Swapping side chains on a minibinder for COX assembly mitochondrial protein

The target is COX assembly mitochondrial protein from Mesangiospermae.

Target sequence: MGYIQEARENHVKKKVEEALRSKMKQKALKECGELTSKYAQCASGRTLSVVWQCRKQAKELNNCLHQL

Starting binder: NKLKKKEKILLKIFTFQFKEILGEEKAKEKEDEYKEKAKKVIEKIIEENDDDDDDEEELKKLTKKASLKMIEAIIDLIFN

Predicted starting complex, target first:
């Protein structure tokens, strides 16, 4: 009896965690989407120079993602 | 052998992008994980774009596609 109840509760917790992760990913894409696009545009047409020419955009994206 | 050269260049770019966007502390902690993800993404993109043109313009296009997929992987690592 205990493990059937515990397994059911673990299944519900897993679904809640998956939903929360999905919401946080959605929030990250929405709130940091402009910075993601700016980074992708800077990376477009570049190779190794992306390492130093897009550092500002990468730092801004890092700051945005860590504020969530 | 040119294919391996493209892989190495893209991997260096990815490693730097992961460190800059994920943050150095988390990148160090998850180094094996993001390098594995980066390698799989690079292999798939090179396989899908099997062009005979082996110039800088092709590498620039691959860098753009890889950067977009890599950002999704970084978000997965942050919120995992």
């Amino acid at each position: 009896m205990g493990y059937i109840q515990e397994a059911r509760e673990n299944h519900v917790k897993k679904k809640v965690e998956e939903a929360l992760r999905s919401k946080m990913k959605q929030k990250a894409l929405k709130e940091c989407g402009e910075l993601t696009s700016k980074y992708a545009q800077c990376a477009s047409g570049r190779t190794l120079s992306v390492v130093w020419q897009c550092r500002k955009q990468a730092k801004e994206l890092n700051n945005c993602l860590h504020q969530l | 052998n040119k294919l391996k050269k493209k892989e190495k260049i893209l991997l260096k770019i990815f490693t730097f992008q992961f460190k800059e966007i994920l943050g150095e502390e988390k990148a160090k902690e998850k180094e094996d994980e993001y390098k594995e993800k980066a390698k799989k993404v690079i292999e798939k993109i090179i396989e899908e774009n099997d062009d005979d043109d082996d110039d800088e313009e092709e590498l620039k296009k691959l860098t753009k596609k890889a950067s977009l997929k890599m950002i999704e992987a970084i978000i997965d690592l942050i919120f995992n």

Every structure and every change in binding described here is predicted, not measured.

Q: Would you expect the binder swaps p.Gln17Ile, p.Lys60Asn and p.Ile71Gln to help it engage the target?

A: No, they are predicted to hinder engagement, so the starting binder remains the parent sequence, the best design so far. Its Gln17 hydrogen-bonds to target Tyr39, Lys60 rests on target Gly45, and Ile71 lies against target Thr36, Tyr39 and Leu61. The candidate has no reliable pose, but removing a hydrogen bond and making a greasy contact polar are plausible costs.

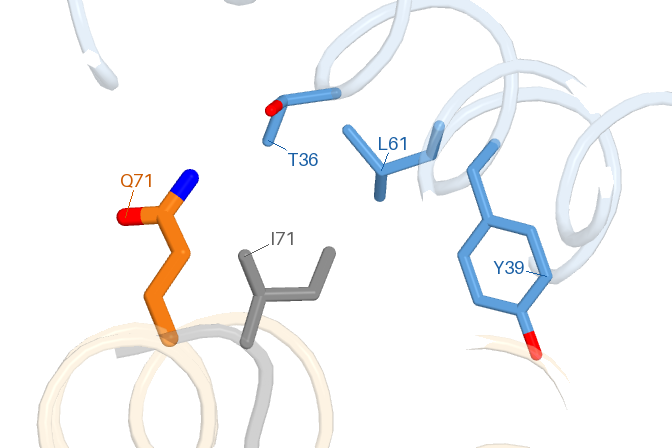
The p.Ile71Gln swap is overlaid on the parent pose, with the old side chain gray, the new one orange, and target Thr36, Tyr39 and Leu61 blue. Here and below, any dashes link polar atoms that lie close in one sampled model; the description keeps to bonds found in a majority of the models.

Q: Do p.Glu20Leu, p.Leu22Val and p.Leu59Ile make the binder stick better?

A: No, predicted binding stays roughly where it is, and the parent sequence is kept. Binder position 20 trades a salt bridge with target Arg55 for nonpolar contact with target Ala58. Position 22 loses its backbone hydrogen bond to target His66, position 59 now only grazes target Thr47, and binder Ile9 and Ile13 leave target Leu48. Gains and losses may cancel.

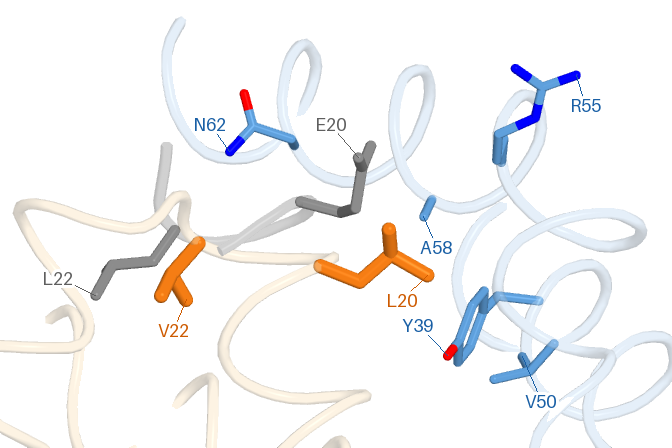
The p.Glu20Leu and p.Leu22Val swaps appear with target Tyr39, Val50, Arg55, Ala58 and Asn62.

Q: Given p.Lys60His, p.Thr63His and p.Ile71Thr, would the binder hold on more firmly?

A: No, less firmly, according to the prediction. In the parent sequence, Lys60 and Thr63 meet a target loop, with Thr63 hydrogen-bonded to the backbone of target Arg46, while Ile71 covers target Tyr39. Histidine rings may fit that loop poorly, though the candidate cannot be placed well enough to tell.

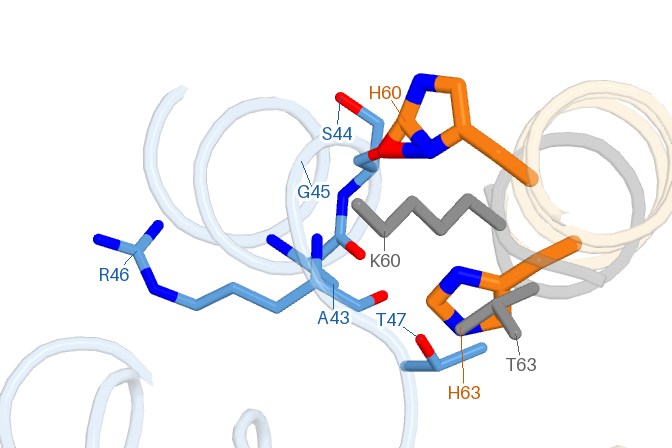
The p.Lys60His and p.Thr63His swaps appear beside target Ala43 through Thr47.

Q: True or false: with p.Leu22Thr, p.Thr63Gln and p.Asp76Tyr, the binder no longer binds as well as the parent sequence.

A: True, it is expected to bind less well. The original residues hydrogen-bond to target His66 and Arg46 and form a salt bridge with target Lys25, respectively. The new pose is uncertain, but neutral tyrosine cannot replace aspartate in a charge pair.

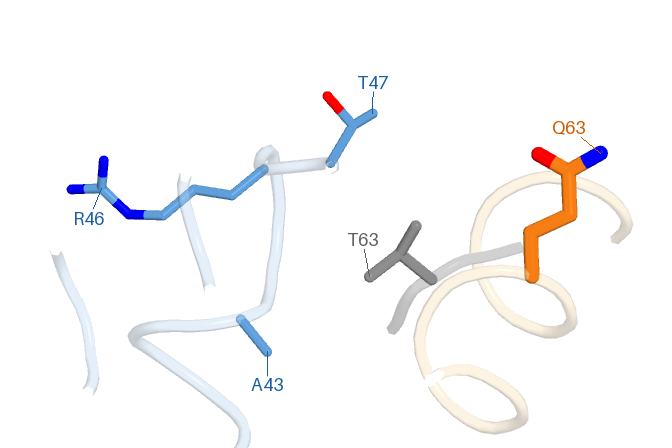
The p.Thr63Gln swap is overlaid on the parent pose near target Ala43, Arg46 and Thr47.

Q: Should p.Gln17Tyr, p.Ile21Leu and p.Ile78Val help the binder engage?

A: No, modelled engagement weakens. In the parent sequence, Gln17 bonds to target Tyr39, Ile21 touches target Ala58, and Ile78 touches target Leu65. No dependable pose emerges. Two swaps are conservative, which makes the bulky tyrosine a suspect, but it is not tested alone.

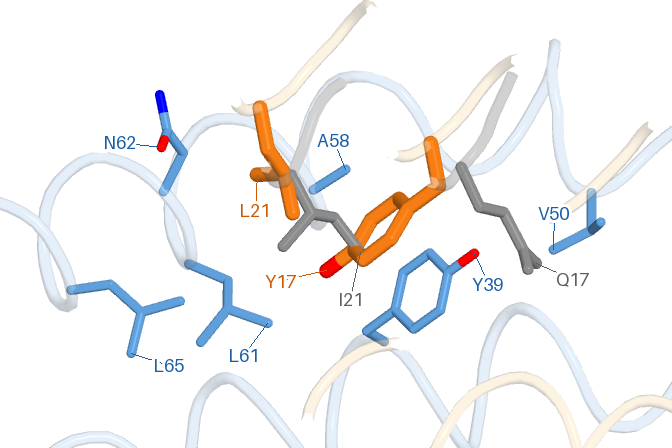
The p.Ile21Leu and p.Gln17Tyr swaps appear with target Tyr39, Val50, Ala58, Leu61 and Asn62.

Q: Does the binder stick better with p.Glu20Asp, p.Leu59Lys, p.Lys60Gln and p.Asp76Met?

A: No, computed binding is worse. Both salt bridges of the parent sequence are at stake, as the acid facing target Arg55 shortens and the one facing target Lys25 disappears. Binder Leu59, against target Thr47, also gives way to a charged residue. Without a trustworthy pose, these remain possible causes.

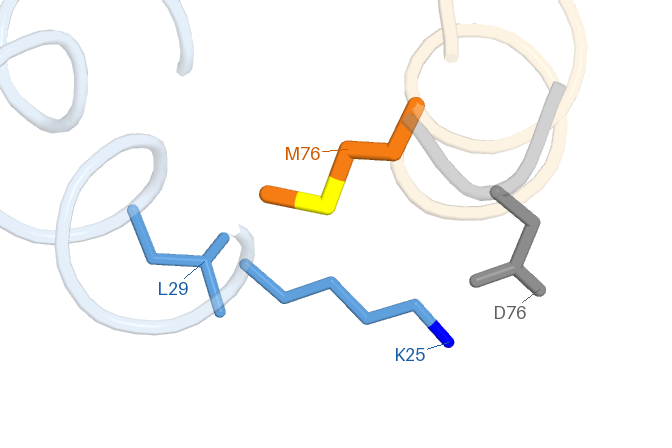
The p.Asp76Met swap is overlaid on the parent pose near target Lys25 and Leu29.

Q: Would p.Glu56His, p.Leu59His and p.Ile71Leu give a firmer hold?

A: No, the predicted hold is looser. Binder Glu56 has no steady partner, whereas Leu59 meets target Thr47 and Ile71 meets the patch around target Tyr39. Reshaping those two contacts may spoil their fit, although the candidate's placement is unresolved.

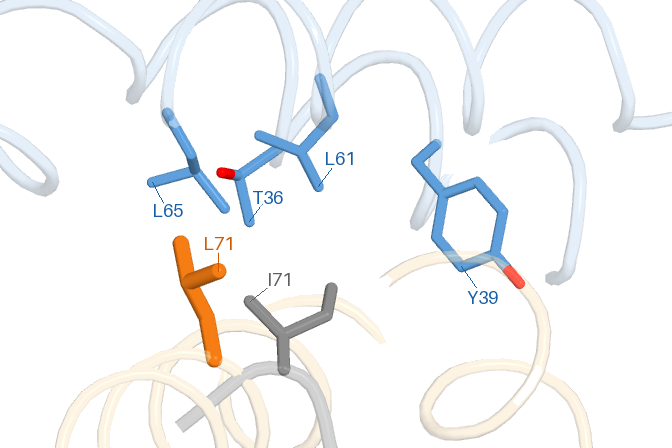
The p.Ile71Leu swap appears with target Thr36, Tyr39, Leu61 and Leu65.

Q: True or false: p.Ile13Trp, p.Gly23Leu, p.Lys60Thr and p.Ser67Ile leave the binder weaker than the parent sequence.

A: True, it is predicted to bind less well. Binder Ile13 sits against target Thr47, Leu48 and Val50, while Gly23 and Ser67 just brush the target. All three grow, so crowding is a reasonable guess, with no firm pose to confirm it.

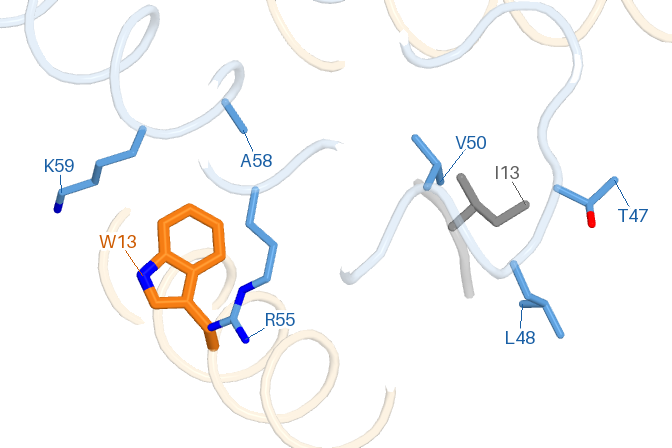
The p.Ile13Trp swap is overlaid on the parent pose near target Thr47, Leu48, Val50 and Arg55.

Q: Would you expect p.Phe16Leu, p.Glu20Leu, p.Lys26Glu and p.Lys30Leu to help engagement?

A: Yes, they are predicted to help, and this candidate becomes the parent sequence. Binder Leu16 touches target Leu48 and Val51, where phenylalanine touches target Val51 and Arg55. Binder Leu20 gives up the salt bridge to nestle among target Val50, Val51, Arg55 and Ala58, a largely nonpolar surface suited to leucine. Binder Glu26 gains a hydrogen bond to target His66, while binder Leu30 makes no steady contact. Since p.Glu20Leu also appears in the earlier neutral candidate, the accompanying swaps probably matter.

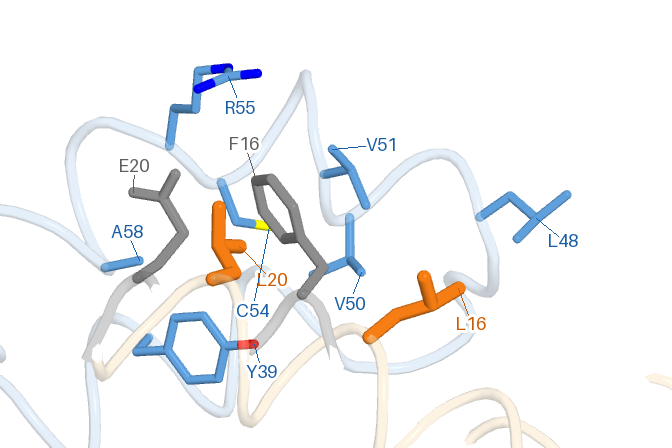
The p.Glu20Leu and p.Phe16Leu swaps appear with target Leu48, Val50, Val51, Arg55 and Ala58.

Q: Do p.Ile21Tyr, p.Ser67Thr and p.Ile74Leu make the binder stick better?

A: No, predicted binding is far worse. Binder Ile21 lies against target Tyr39 and Leu61, with a backbone hydrogen bond to target Asn62. Binder Ser67 meets target Ala40, and Ile74 skims target Leu65. Tyrosine may be too large for position 21, but the candidate has no convincing pose.

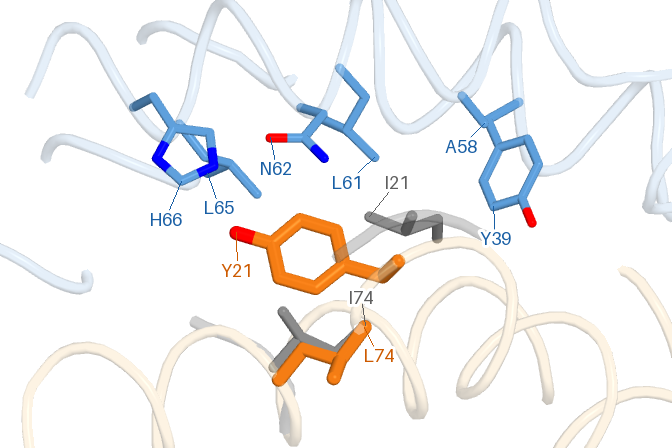
The p.Ile21Tyr and p.Ile74Leu swaps appear with target Tyr39, Leu61, Asn62 and Leu65.

Q: With p.Leu16Val, p.Lys60Asn and p.Ile75Trp, would the binder hold on more firmly?

A: No, it is expected to hold far less firmly. In the parent sequence, Ile75 fits among target Lys25, Ala28, Leu29 and Leu65, where tryptophan may lack room. The shorter residues at 16 and 60 could also lose touch with target Val51 and Gly45. The new arrangement is too uncertain to say.

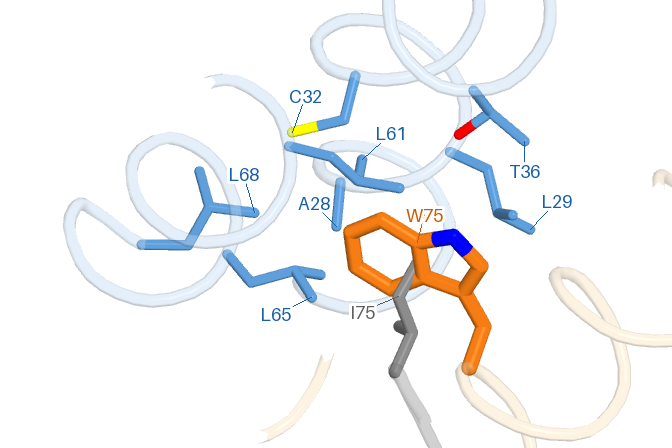
The p.Ile75Trp swap appears with target Ala28, Leu29, Cys32 and Leu65.

Q: True or false: with p.Asp53Glu, p.Ile71Val and p.Leu77Val, the binder no longer matches the parent sequence.

A: False; predicted binding improves, and all three swaps carry forward. Binder Val71 keeps target Thr36 and Tyr39 and exchanges target Leu61 for Ala40. Binder Ile21, Ser67 and Phe79 gain contacts with target Ala58, Ser44 and Leu65, respectively. Smaller valine may let the helix settle closer, though the other two swaps could contribute without steadily touching the target.

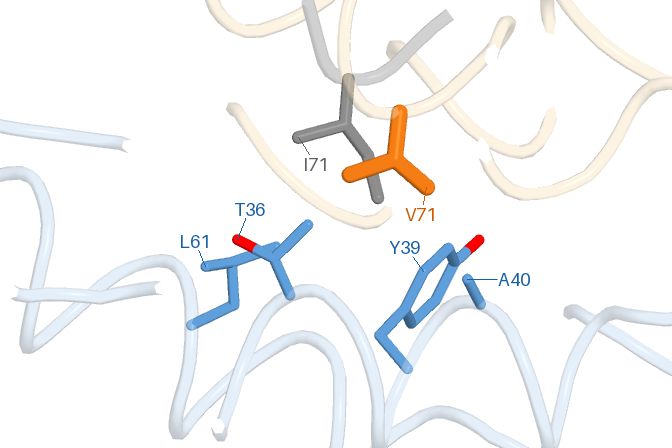
The p.Ile71Val swap appears with target Thr36, Tyr39, Ala40 and Leu61.

Q: Should p.Leu22Val, p.Leu59Ile and p.Ala73Ile help the binder engage?

A: Yes, modelled engagement improves, making this the parent sequence. Before and after, binder positions 22 and 59 only graze target Asn62 and Thr47, and 73 has no steady partner. Binder Ser67 gains a hydrogen bond to the backbone of target Ala40, but Leu20 leaves target Arg55 and Glu56 loses a bond to target Thr47. These contacts do not clearly explain the gain.

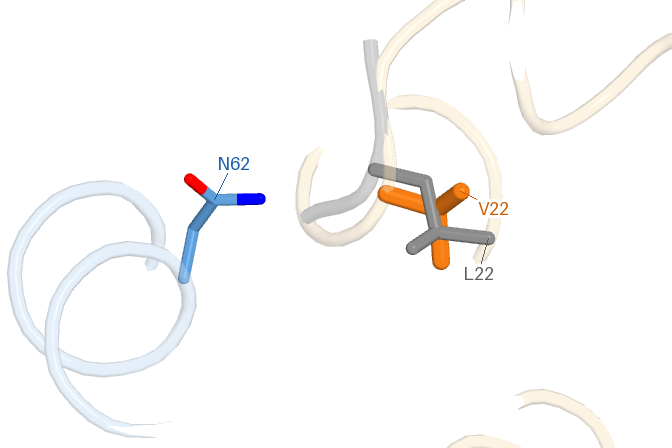
The p.Leu22Val swap appears beside target Asn62.

Q: Does the binder stick better with p.Lys35Val, p.Glu57Lys and p.Val71Thr?

A: No, computed binding is about the same, so the parent sequence stays. Binder Thr71, similar in shape to valine, keeps target Thr36 and Tyr39 but loses target Ala40, while binder Ile75 picks up target Thr36. Binder positions 35 and 57 make no lasting contact either way.

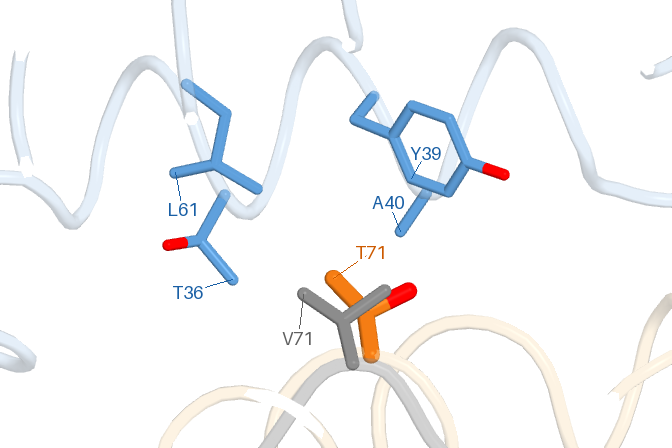
The p.Val71Thr swap appears with target Thr36, Tyr39, Ala40 and Leu61.

Q: Would p.Thr63Glu, p.Lys65Gln and p.Leu68Phe give a firmer hold?

A: No, the predicted hold is weaker. Binder Glu63 retains a hydrogen bond to the backbone of target Gly45, position 65 still lacks a steady partner, and position 68 shifts from target Ala40 to Thr36. Binder Lys64 and Ser67 lose their packing against target Gly45, Ala40 and Ser44, suggesting that the larger side chains nudge the helix away.

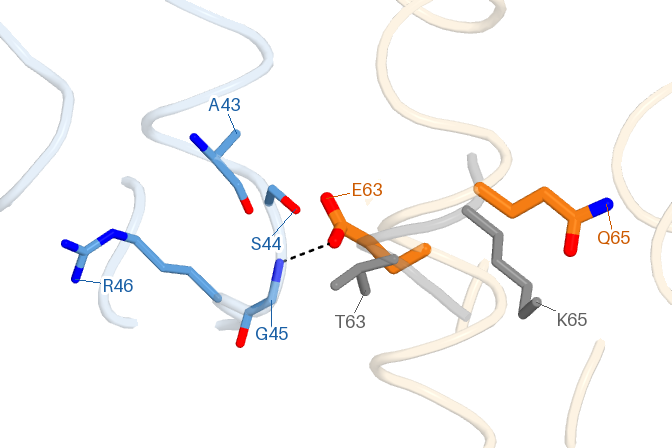
The p.Thr63Glu and p.Lys65Gln swaps appear with target Ala43 through Arg46.

Q: True or false: p.Ile13Tyr, p.Leu20Glu, p.Glu26Leu and p.Val71Tyr leave the binder weaker than the parent sequence.

A: True, predicted binding falls sharply. Leucine cannot make binder Glu26's hydrogen bond to target His66, and a charge replaces Leu20 against target Ala58. The tyrosines may also crowd target Thr47 and the patch around target Tyr39. No credible pose separates these effects.

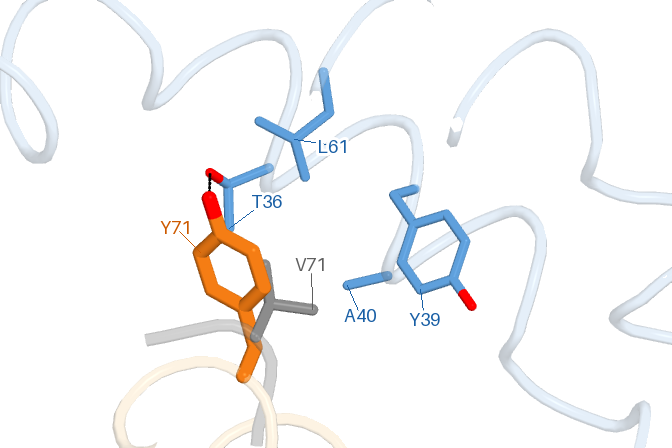
The p.Val71Tyr swap appears with target Thr36, Tyr39, Ala40 and Leu61.

Q: Would you expect p.Glu58Val, p.Val71Thr and p.Glu72Leu to help engagement?

A: No, they are predicted to hinder it greatly, leaving no reliable pose. Binder Val71 meets target Thr36, Tyr39 and Ala40, yet an earlier candidate tolerates threonine there, so the lost glutamates or the combination may be responsible. Contacts offer little explanation: binder Glu58 has no steady partner, and Glu72 only brushes target Leu29.

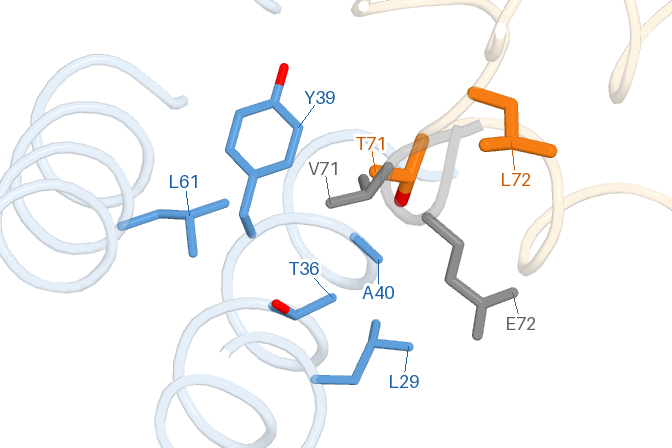
The p.Val71Thr and p.Glu72Leu swaps are overlaid on the parent pose near target Leu29, Thr36, Tyr39 and Ala40.

Q: Do p.Leu16Phe, p.Ile21Phe and p.Phe79Ile make the binder stick better?

A: No, predicted binding is far worse. Binder Phe21 adds packing against target Asn62 and Leu65, but binder Gln17 loses target Tyr39, hydrogen bond included, perhaps displaced by the new ring. Binder Phe16 only skims target Val51, and Ile79 reaches target Met24 and Lys25 while giving up target Ala28, Leu65 and Leu68.

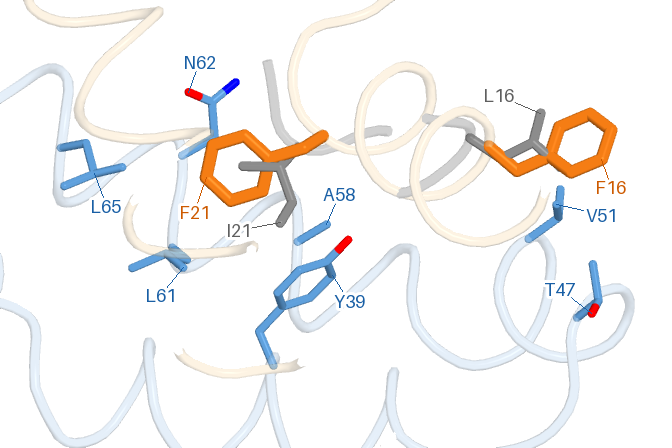
The p.Ile21Phe and p.Leu16Phe swaps appear with target Tyr39, Val51, Ala58, Leu61 and Leu65.

The best design overall is the candidate that adds p.Leu22Val, p.Leu59Ile and p.Ala73Ile. It inherits p.Phe16Leu, p.Glu20Leu, p.Lys26Glu, p.Lys30Leu, p.Asp53Glu, p.Ile71Val and p.Leu77Val. It is predicted to bind far better than the start, with a confidently modelled interface.

Final binder: NKLKKKEKILLKIFTLQFKLIVGEEEAKELEDEYKEKAKKVIEKIIEENDDDEDDEEEIKKLTKKASLKMVEIIIDVIFN

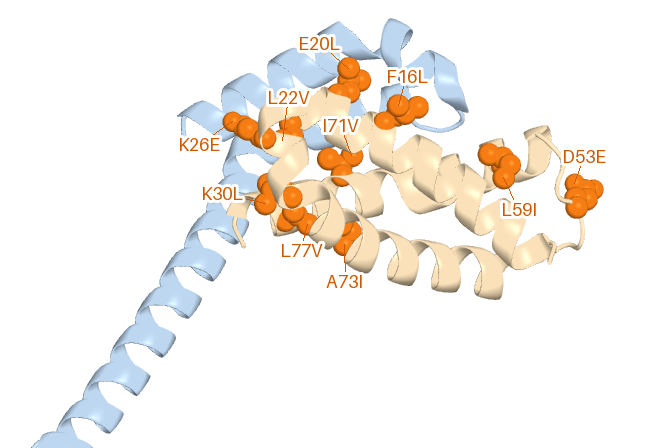
The final complex shows the target in pale blue and the binder in pale orange, with side chains that differ from the start as orange spheres.

The predictions favor a binder that lays modest nonpolar side chains around target Tyr39, although no swap here is tested alone. On the binder's first helix, that means Ile13 at target Thr47, Leu16 at target Val51, Leu20 at target Ala58, and Ile21 at target Tyr39 and Leu61. On the third, it means Leu68 at target Ala40, a small branched residue such as Val71 at target Thr36 and Tyr39, and Ile75 at target Leu29 and Leu65. An aromatic ring suits binder position 79, where it spans target Met24, Ala28, Leu65 and Leu68.

The favored polar pairs are binder Gln17 with target Tyr39, Glu26 with target His66, and Asp76 with target Lys25. The binder's small Thr63 and Ser67 hydrogen-bond to the target backbone, and its Lys60 and Lys64 rest on the loop at target Gly45. The predictions argue against removing these polar partners, and against bulky rings at binder positions 13, 21, 68, 71 and 75.